The surface in question belongs to a thermonuclease family protein from Hyphomicrobiales. It is made of short stretches of strand, their adjoining loops and the end of a helix, and it mixes charged side chains with hydrophobic ones. The binder is a nanobody (VHH).

Target sequence: MPICNHGRRINCVVDGDTIWVDGEKIRLDSINAPEVQGRCDRERVLAARATERLSGLLSADAFEIARKGKDRYDRTLARVTISGRDVGTTLIGEGLAHAWHGQKRSWCSGP

Starting nanobody: QVQLVESGGGLVQAGGSLTLSCVASGRTDSINAMGWFRQAPGKEREFVAAISRSYKRTNYADSVKGRFTISRDDAKNTVYLQMNSLKPEETAVYYCAAFSVYGRRLRNLKPKYWGQGTQVTVSS

A model of the two together, with the target as the first chain:
């Protein structure tokens, strides 16, 4: 699944926790990835890595989408798995996302 | 825990048209695509067409392109197969199928759920 560009968003990765699948905007549930337009260089670098990693994972294998509802922004909240393994857990284990526990953690720690 | 129920099969003369319907019920939130397979007597079950959930991305077997059209009504959890210019070799049991996985080529995916099938007979 390619990274989104300036064209129509049908099947592409926006960032480390947001994708488009067949025209549906999917937000990966229970994780928070660095923002592509983050306030610090570290966040922006990690956002690029998370985006590329998610693109690679979703390009390599078929995946399942377990939909949990919609958020206030009309994104589908979902868990995405490859062979039963949650891609969100993979990103967290690689330092490319934080587990979401009701508050956003900073990516911009210290200088 | 998805049930698929086909309808619309029957007898039709060669060159005729027929519309198949398939209604999904149960835990349909896990369905990413729906489609049709067919099995002629003495042959293996083969892919006919599939359509994705949201954008309605379609995929067709080469033998039916231009003659068959798959469509979907998301509100009714129903998929339709419009079959035009039917040929006698298209006589088969047509099975509705549902896919729980996403991939680039819907025809390469293995369905998770199957209907009981509906007979289509094309007389010469």
């Amino acid at each position: 699944m390619p990274i989104c560009n300036h064209g129509r968003r049908i099947n592409c990765v926006v960032d480390g926790d947001t994708i488009w699948v067949d025209g549906e905007k999917i937000r990966l549930d229970s994780i928070n990835a660095p923002e592509v337009q983050g306030r610090c260089d570290r966040e922006r670098v990690l956002a690029a890595r998370a985006t590329e990693r998610l693109s690679g994972l979703l390009s390599a294998d078929a995946f399942e989408i377990a939909r949990k509802g919609k958020d206030r922004y009309d994104r589908t909240l979902a868990r995405v798995t490859i062979s039963g393994r949650d891609v969100g857990t993979t990103l967290i284990g690689e330092g490319l996302a934080h587990a979401w526990h009701g508050q956003k953690r900073s990516w911009c720690s210290g200088p | 825990q998805v049930q698929l129920v086909e309808s619309g099969g029957g007898l039709v003369q060669a060159g005729g048209s027929l519309t198949l319907s398939c209604v999904a019920s149960g835990r349909t939130d896990s369905i990413n695509a729906m489609g049709w397979f067919r099995q002629a007597p003495g042959k293996e079950r083969e892919f006919v067409a599939a359509i994705s959930r949201s954008y309605k991305r379609t995929n067709y077997a080469d033998s039916v392109k231009g003659r068959f059209t798959i469509s979907r009504d998301d509100a009714k959890n129903t998929v339709y197969l419009q079959m035009n210019s039917l040929k006698p070799e298209e006589t088969a049991v047509y099975y509705c199928a549902a896919f729980s996985v996403y991939g680039r080529r819907l025809r390469n995916l293995k369905p998770k759920y199957w209907g009981q099938g509906t007979q289509v007979t094309v007389s010469s």

On the target, the surface takes in Ile10 and Asn11, the turn from Val21 to Glu24, and the run from Leu58 to Ile65, together with Arg67. Numbering is sequential along each chain, not by an antibody scheme. All structures and outcomes here are computed predictions, and none has been tested by experiment.

Every swap is made in the nanobody's binding loops, CDR1 to CDR3. Each design is built from and compared with the reference, the best design so far. At first this is the starting nanobody, which cannot be placed on the target with confidence.

## Design 1: position 32

With isoleucine in place of Asn32, predicted binding to the target is worse. The swap turns a polar amide in CDR1 into a branched hydrocarbon. Neither version has a dependable pose, so contacts cannot explain the decline, and the reference stays.

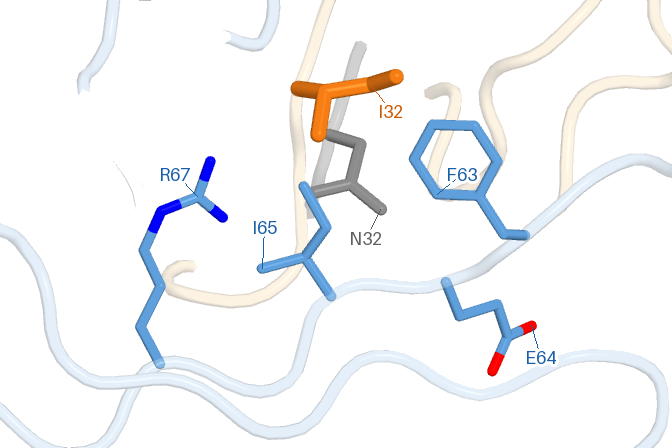
Isoleucine (orange) in place of Asn32 (gray), with target residues Phe63, Glu64, Ile65 and Arg67 in blue. Dashes in these pictures mark polar contacts in a single prediction; the text counts only contacts that most of the models share.

## Design 2: positions 32, 55 and 102

The outcome of methionine in place of Asn32, threonine in place of Tyr55 and lysine in place of Tyr102 is a predicted loss of binding. CDR2 and CDR3 each give up an aromatic ring, and CDR3 gains a positive charge. Placement remains uncertain, and no single swap can be blamed.

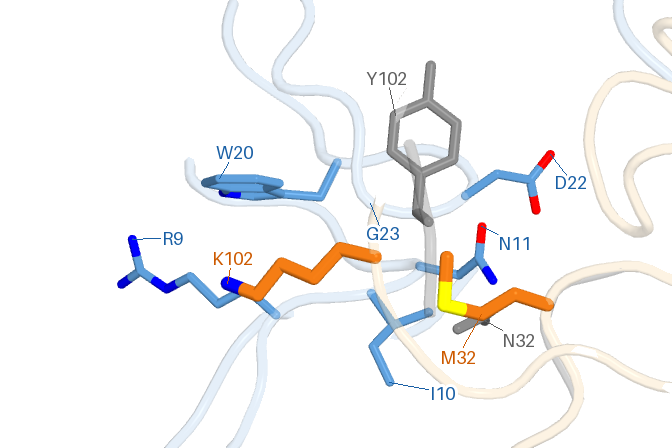
Lys102 and Met32, with the old binder laid onto the new pose, and target residues including Ile10, Asn11, Trp20 and Asp22.

## Design 3: positions 29 and 54

Tyrosine in place of Asp29, with tryptophan in place of Ser54, is predicted to be affinity-reducing. Both swaps put large aromatic groups where small polar ones stood, in CDR1 and CDR2. The added surface yields no defined interface, and the pair is dropped.

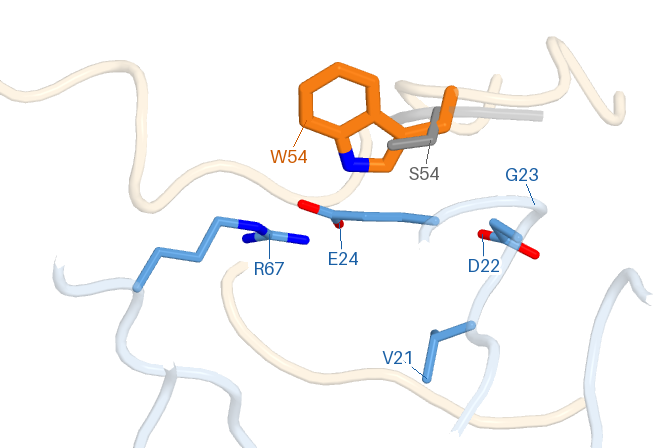
Tryptophan in place of Ser54, with target residues Val21 to Glu24 and Arg67.

## Design 4: positions 31, 32 and 101

Judged against the reference, aspartate in place of Ile31, tyrosine in place of Asn32 and asparagine in place of Val101 confer diminished predicted binding. Aliphatic side chains in CDR1 and CDR3 become polar while position 32 grows. Lost hydrophobic surface may contribute, though there is no reliable pose to show it.

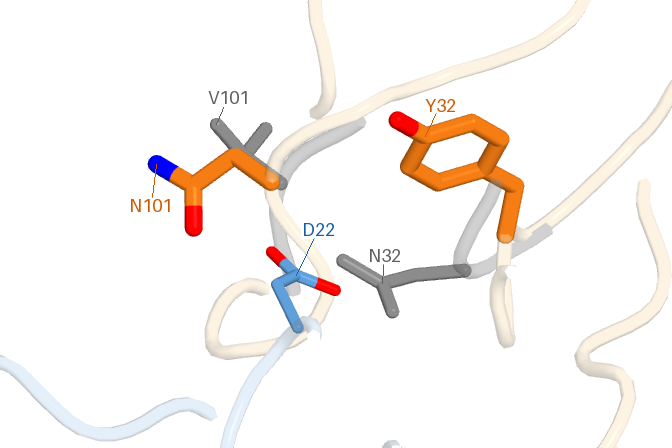
Asn101 and Tyr32, with the old binder laid onto the new pose, and target Asp22.

## Design 5: position 31

With threonine in place of Ile31, modelled binding is worse. Threonine keeps the branching of isoleucine but is smaller and carries a hydroxyl. Position 31 may prefer a hydrophobic side chain, but no trustworthy contacts support that reading. Isoleucine stays.

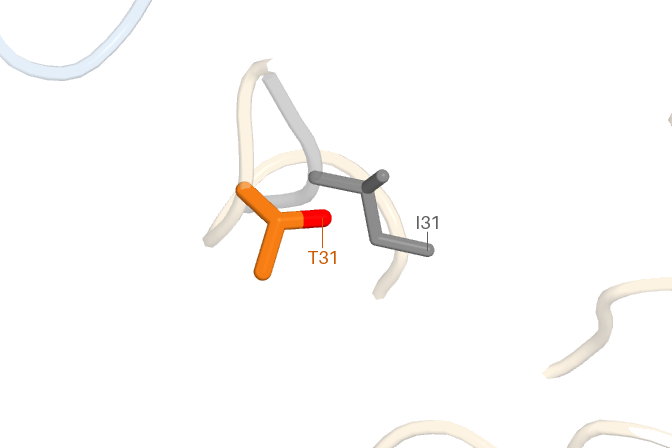
Threonine in place of Ile31, with the old binder laid onto the new pose and no target residue near enough to draw.

## Design 6: position 32

The outcome of aspartate in place of Asn32 is a computed loss of binding. The side chain keeps nearly the same size and shape while acquiring a negative charge. That charge alone does not settle the nanobody on the target, and the swap is discarded.

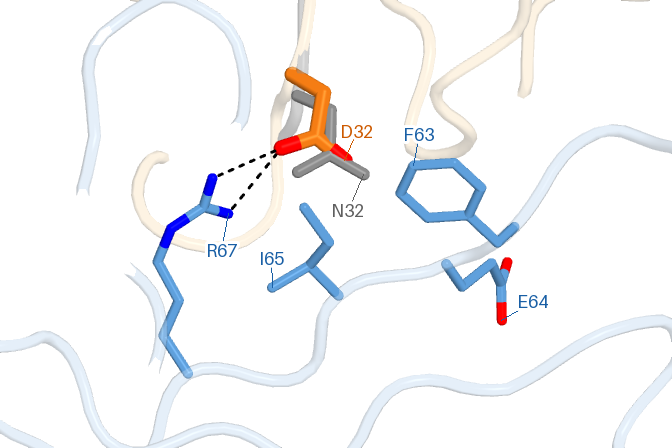
Aspartate in place of Asn32, with target Phe63, Glu64, Ile65 and Arg67.

## Design 7: positions 52 and 100

Asparagine in place of Ser52, with arginine in place of Ser100, is expected to be affinity-reducing. Small hydroxyl side chains give way to an amide in CDR2 and a long cation in CDR3. With the pose unresolved, this design cannot tell their effects apart.

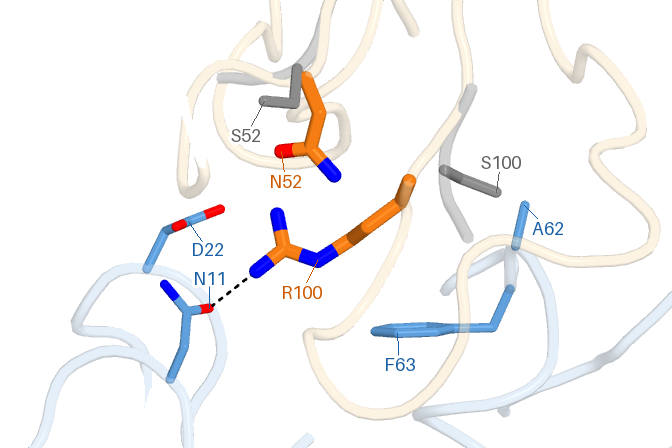
Arg100 and Asn52, with the old binder laid onto the new pose, and target Asn11, Asp22, Ala62 and Phe63.

## Design 8: positions 53, 100 and 102

Judged against the reference, isoleucine in place of Arg53, tyrosine in place of Ser100 and proline in place of Tyr102 confer weaker predicted binding. CDR2 loses a charge, while CDR3 gains a ring at one position and a constrained backbone at another. No firm contacts emerge to account for the result.

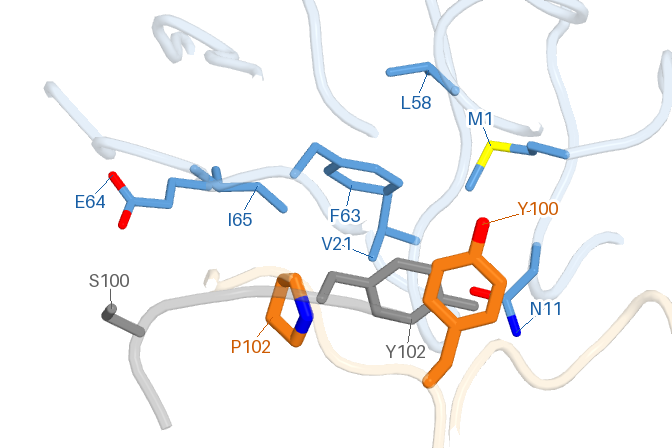
Pro102 and Tyr100, with target residues including Val21, Phe63, Glu64 and Ile65.

## Design 9: positions 31 and 55

With proline in place of both Ile31 and Tyr55, computed binding is worse. Proline removes a backbone hydrogen-bond donor and restricts the shapes a loop can take. That could hinder CDR1 or CDR2, although the placement is too uncertain to say.

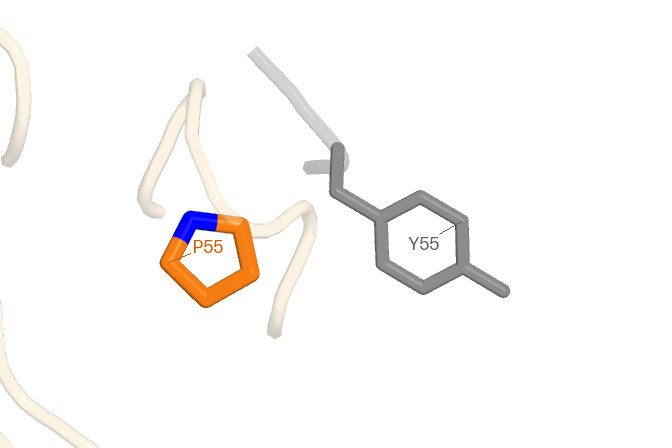
Proline in place of Tyr55, with the old binder laid onto the new pose and no target residue near enough to draw.

## Design 10: position 55

The outcome of glutamine in place of Tyr55 is no real change in predicted binding. A flexible amide serves about as well as the aromatic ring in this nanobody, which still lacks a defined pose. The swap is not carried forward.

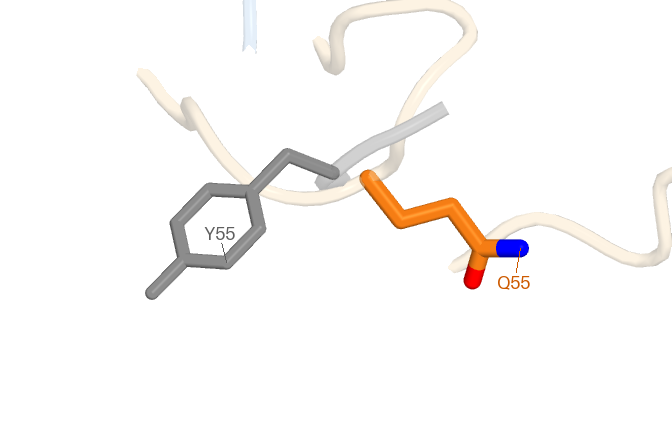
Glutamine in place of Tyr55, with the old binder laid onto the new pose and no target residue in drawing range.

## Design 11: positions 55 and 57

Histidine in place of Tyr55, with tyrosine in place of Arg57, is predicted to be roughly affinity-neutral. CDR2 takes a smaller ring at one position and trades a charge for a ring at the other. No interface takes shape, and the reference stands.

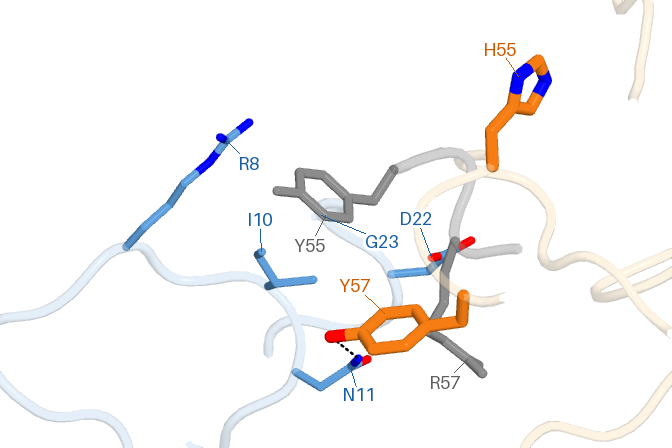
Tyr57 and His55, with target Arg8, Ile10, Asn11, Asp22 and Gly23.

## Design 12: positions 32 and 52

Judged against the reference, glycine in place of Asn32 and arginine in place of Ser52 confer no appreciable change in modelled binding. One swap removes a side chain and the other adds a long, charged one. Their effects may be small or may cancel. The pose stays doubtful, and neither is kept.

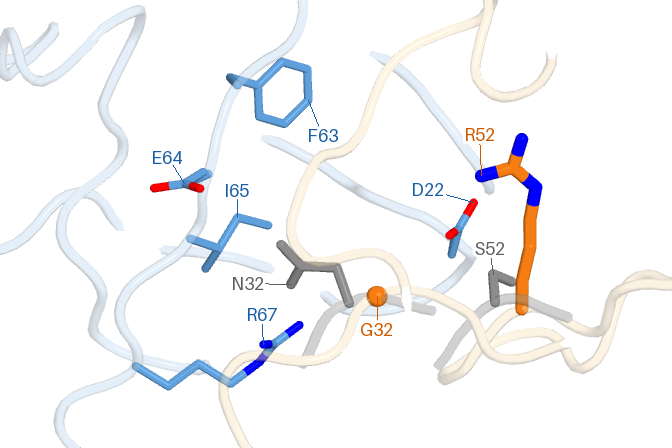
Arg52 and Gly32, with target Asp22, Phe63, Glu64, Ile65 and Arg67.

## Design 13: position 100

With arginine in place of Ser100, predicted binding is worse. This isolates one swap from design 7 and shows that it is unfavorable by itself. Its bulk or charge may suit this part of CDR3 poorly, but there are no dependable contacts to decide between them.

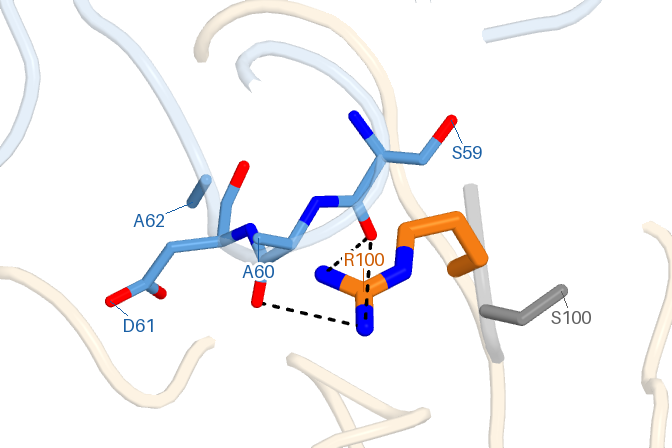
Arginine in place of Ser100, with the old binder laid onto the new pose, and target residues Ser59 to Ala62.

## Design 14: positions 32 and 52

The outcome of glutamate in place of Asn32 and threonine in place of Ser52 is a large predicted gain in binding. Where the old residues had no assignable partners, the nanobody now adopts a defined pose. Glu32 in CDR1 lies against target Ile65 and forms a salt bridge with target Arg67. Thr52 in CDR2 rests on target Asp22 and hydrogen-bonds to it.

Glutamate is one methylene longer than the aspartate of design 6, and that length plausibly lets it cover the isoleucine while reaching the arginine. Threonine retains serine's hydroxyl and adds a methyl group that may help orient it. Neither swap is tested alone, so the credit belongs to the pair. This design becomes the reference.

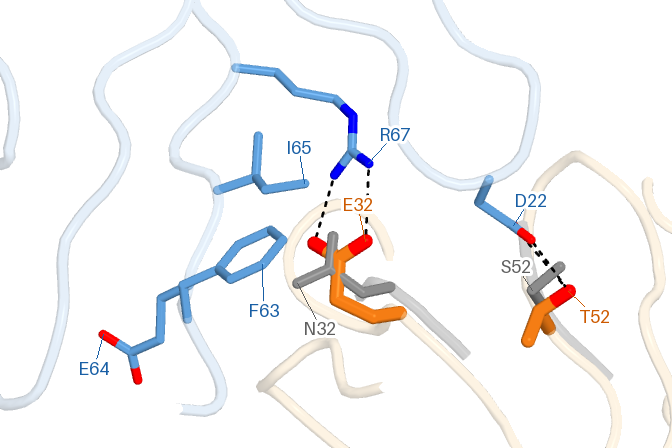
Glu32 and Thr52, with target Asp22, Phe63, Glu64, Ile65 and Arg67.

## Design 15: position 57

Serine in place of Arg57 is predicted to be affinity-enhancing. In the reference, this CDR2 arginine only grazes target Asn11 and Asp22, forming no salt bridge. Serine keeps just a glancing contact with Asp22.

No new bond explains the gain. One possibility is that a long, flexible cation is costly to hold at the rim of an interface where it has no firm partner. Ser57 joins Glu32 and Thr52 in the reference.

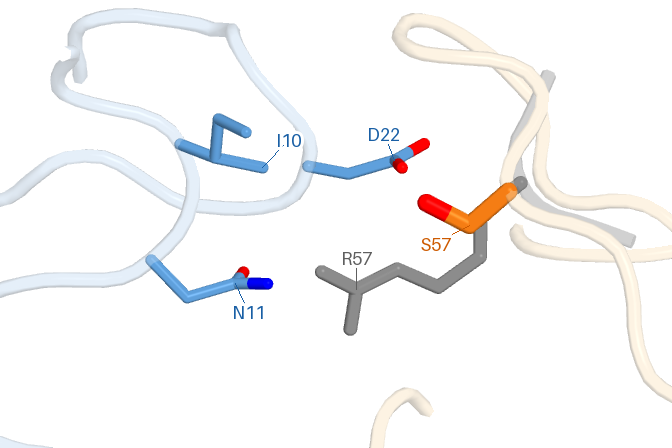
Serine in place of Arg57, with target Ile10, Asn11 and Asp22.

## Design 16: positions 54, 55 and 102

Judged against the reference, asparagine in place of Ser54, arginine in place of Tyr55 and isoleucine in place of Tyr102 confer improved predicted binding. In CDR2, Ser54 already sits against target Asp22 and hydrogen-bonds to it through its own backbone. Asn54 preserves this and adds a bond from its side chain to the backbone of Asp22.

Position 55 largely withdraws. Tyr55 lies across target Arg8, Ile10 and Asp22, hydrogen-bonding to Arg8 through its side chain and to Asp22 through its backbone, whereas Arg55 merely brushes Asp22. The neighboring binder residue, Lys56, takes up part of that role, meeting Ile10 and Asp22 and bonding to the latter through its backbone.

In CDR3, Ile102 gives up the tyrosine's hydrogen bond to target Asn11 and its contact with Asn11 and Asp22. It stays against target Val21 and Phe63, hydrophobic partners suited to an aliphatic side chain, and keeps the backbone-to-backbone bond with Phe63. A closer fit of CDR2 around Asp22 may outweigh the lost contacts, but the contributions cannot be separated. All three swaps enter the reference.

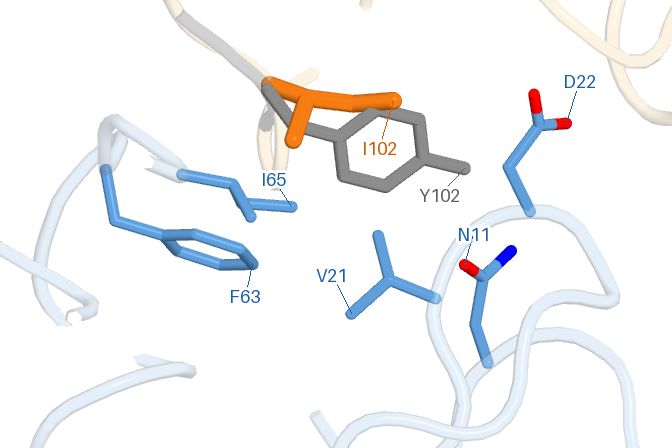
Isoleucine in place of Tyr102, with target Asn11, Val21, Asp22, Phe63 and Ile65.

## Design 17: position 54

With aspartate in place of Asn54, predicted binding is far worse. Asn54 nestles against target Asp22 and hydrogen-bonds to both its side chain and its backbone. With Asp54, the nanobody can no longer be placed reliably.

The two side chains are almost the same shape, so the likely cause is chemical. Aspartate loses the amide's donor group and would set one carboxylate beside another. Since neutral serine also supports a defined pose, repulsion is probably the larger factor. The reference keeps Asn54.

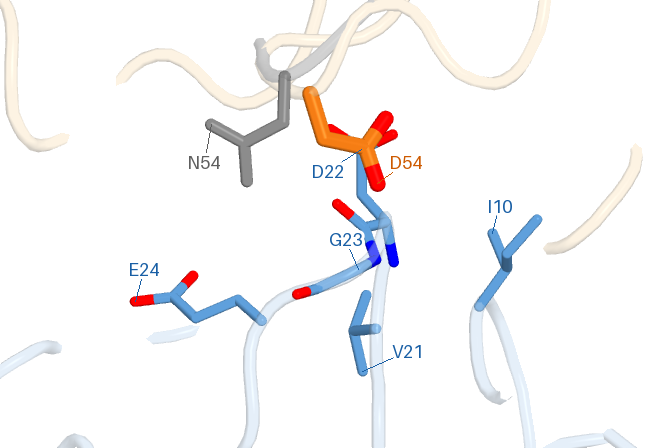
Aspartate in place of Asn54, laid onto the earlier design's pose, with target Ile10 and Val21 to Glu24.

## Design 18: positions 54 and 102

The outcome of aspartate in place of Asn54 and methionine in place of Ile102 is a large predicted loss of binding. The pose again becomes uncertain, so neither the hold on target Asp22 nor the contact with target Val21 and Phe63 can be traced. Asp54 produces a large loss by itself, which leaves the merit of methionine unknown. Neither swap is kept.

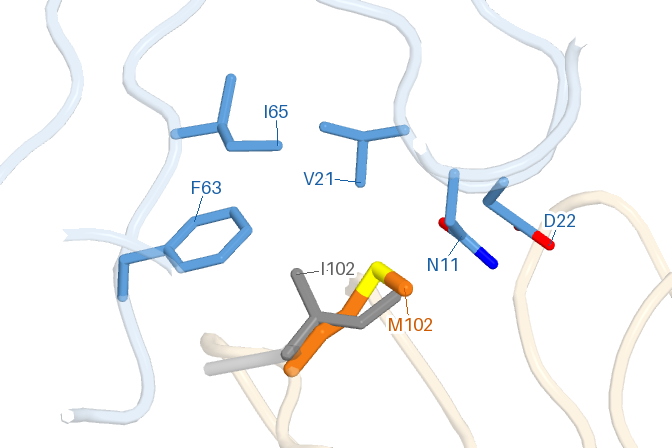
Methionine in place of Ile102, laid onto the earlier design's pose, with target Asn11, Val21, Asp22, Phe63 and Ile65.

## What the surface asks for

The best design overall is design 16, carrying Glu32, Thr52, Asn54, Arg55, Ser57 and Ile102. Its predicted binding is far better than that of the starting nanobody, and its interface is modelled with confidence.

Final nanobody: QVQLVESGGGLVQAGGSLTLSCVASGRTDSIEAMGWFRQAPGKEREFVAAITRNRKSTNYADSVKGRFTISRDDAKNTVYLQMNSLKPEETAVYYCAAFSVIGRRLRNLKPKYWGQGTQVTVSS

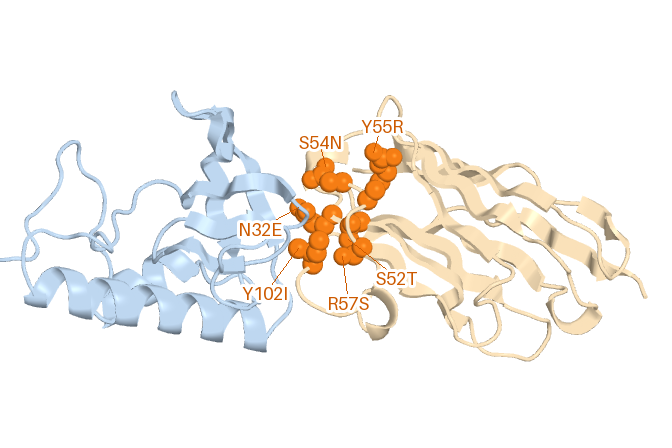
The whole final complex, with the target pale blue, the binder pale orange and side chains that differ from the start as orange spheres.

Around target Asp22, the predictions favor compact, neutral hydrogen-bond donors in CDR2. The side chains of Thr52 and Asn54 serve this purpose, joined by the backbones of Arg53, Asn54 and Lys56. Lys56 also covers target Ile10 and Gly23. Position 55 need not be aromatic, and serine is preferred to arginine at position 57.

At target Ile65 and Arg67, they favor a long acidic side chain at binder position 32, at least in company with Thr52. The backbone of binder Asp29 also bonds to Arg67, while binder Arg53 lies against it despite their like charges.

In CDR3, they favor hydrophobic side chains at positions 101 and 102, with Val101 along target Ala62 to Glu64 and Ile102 against target Val21 and Phe63, its backbone free to pair with Phe63. On either side, binder Ser100 hydrogen-bonds to target Glu64, and binder Arg104 to the backbone of target Ser59 and Ala60.

In the starting nanobody, the predictions disfavor isoleucine or aspartate at position 32, threonine at 31 and arginine at 100. Once the interface has formed, their clearest warning is against aspartate at position 54, next to the target's own Asp22.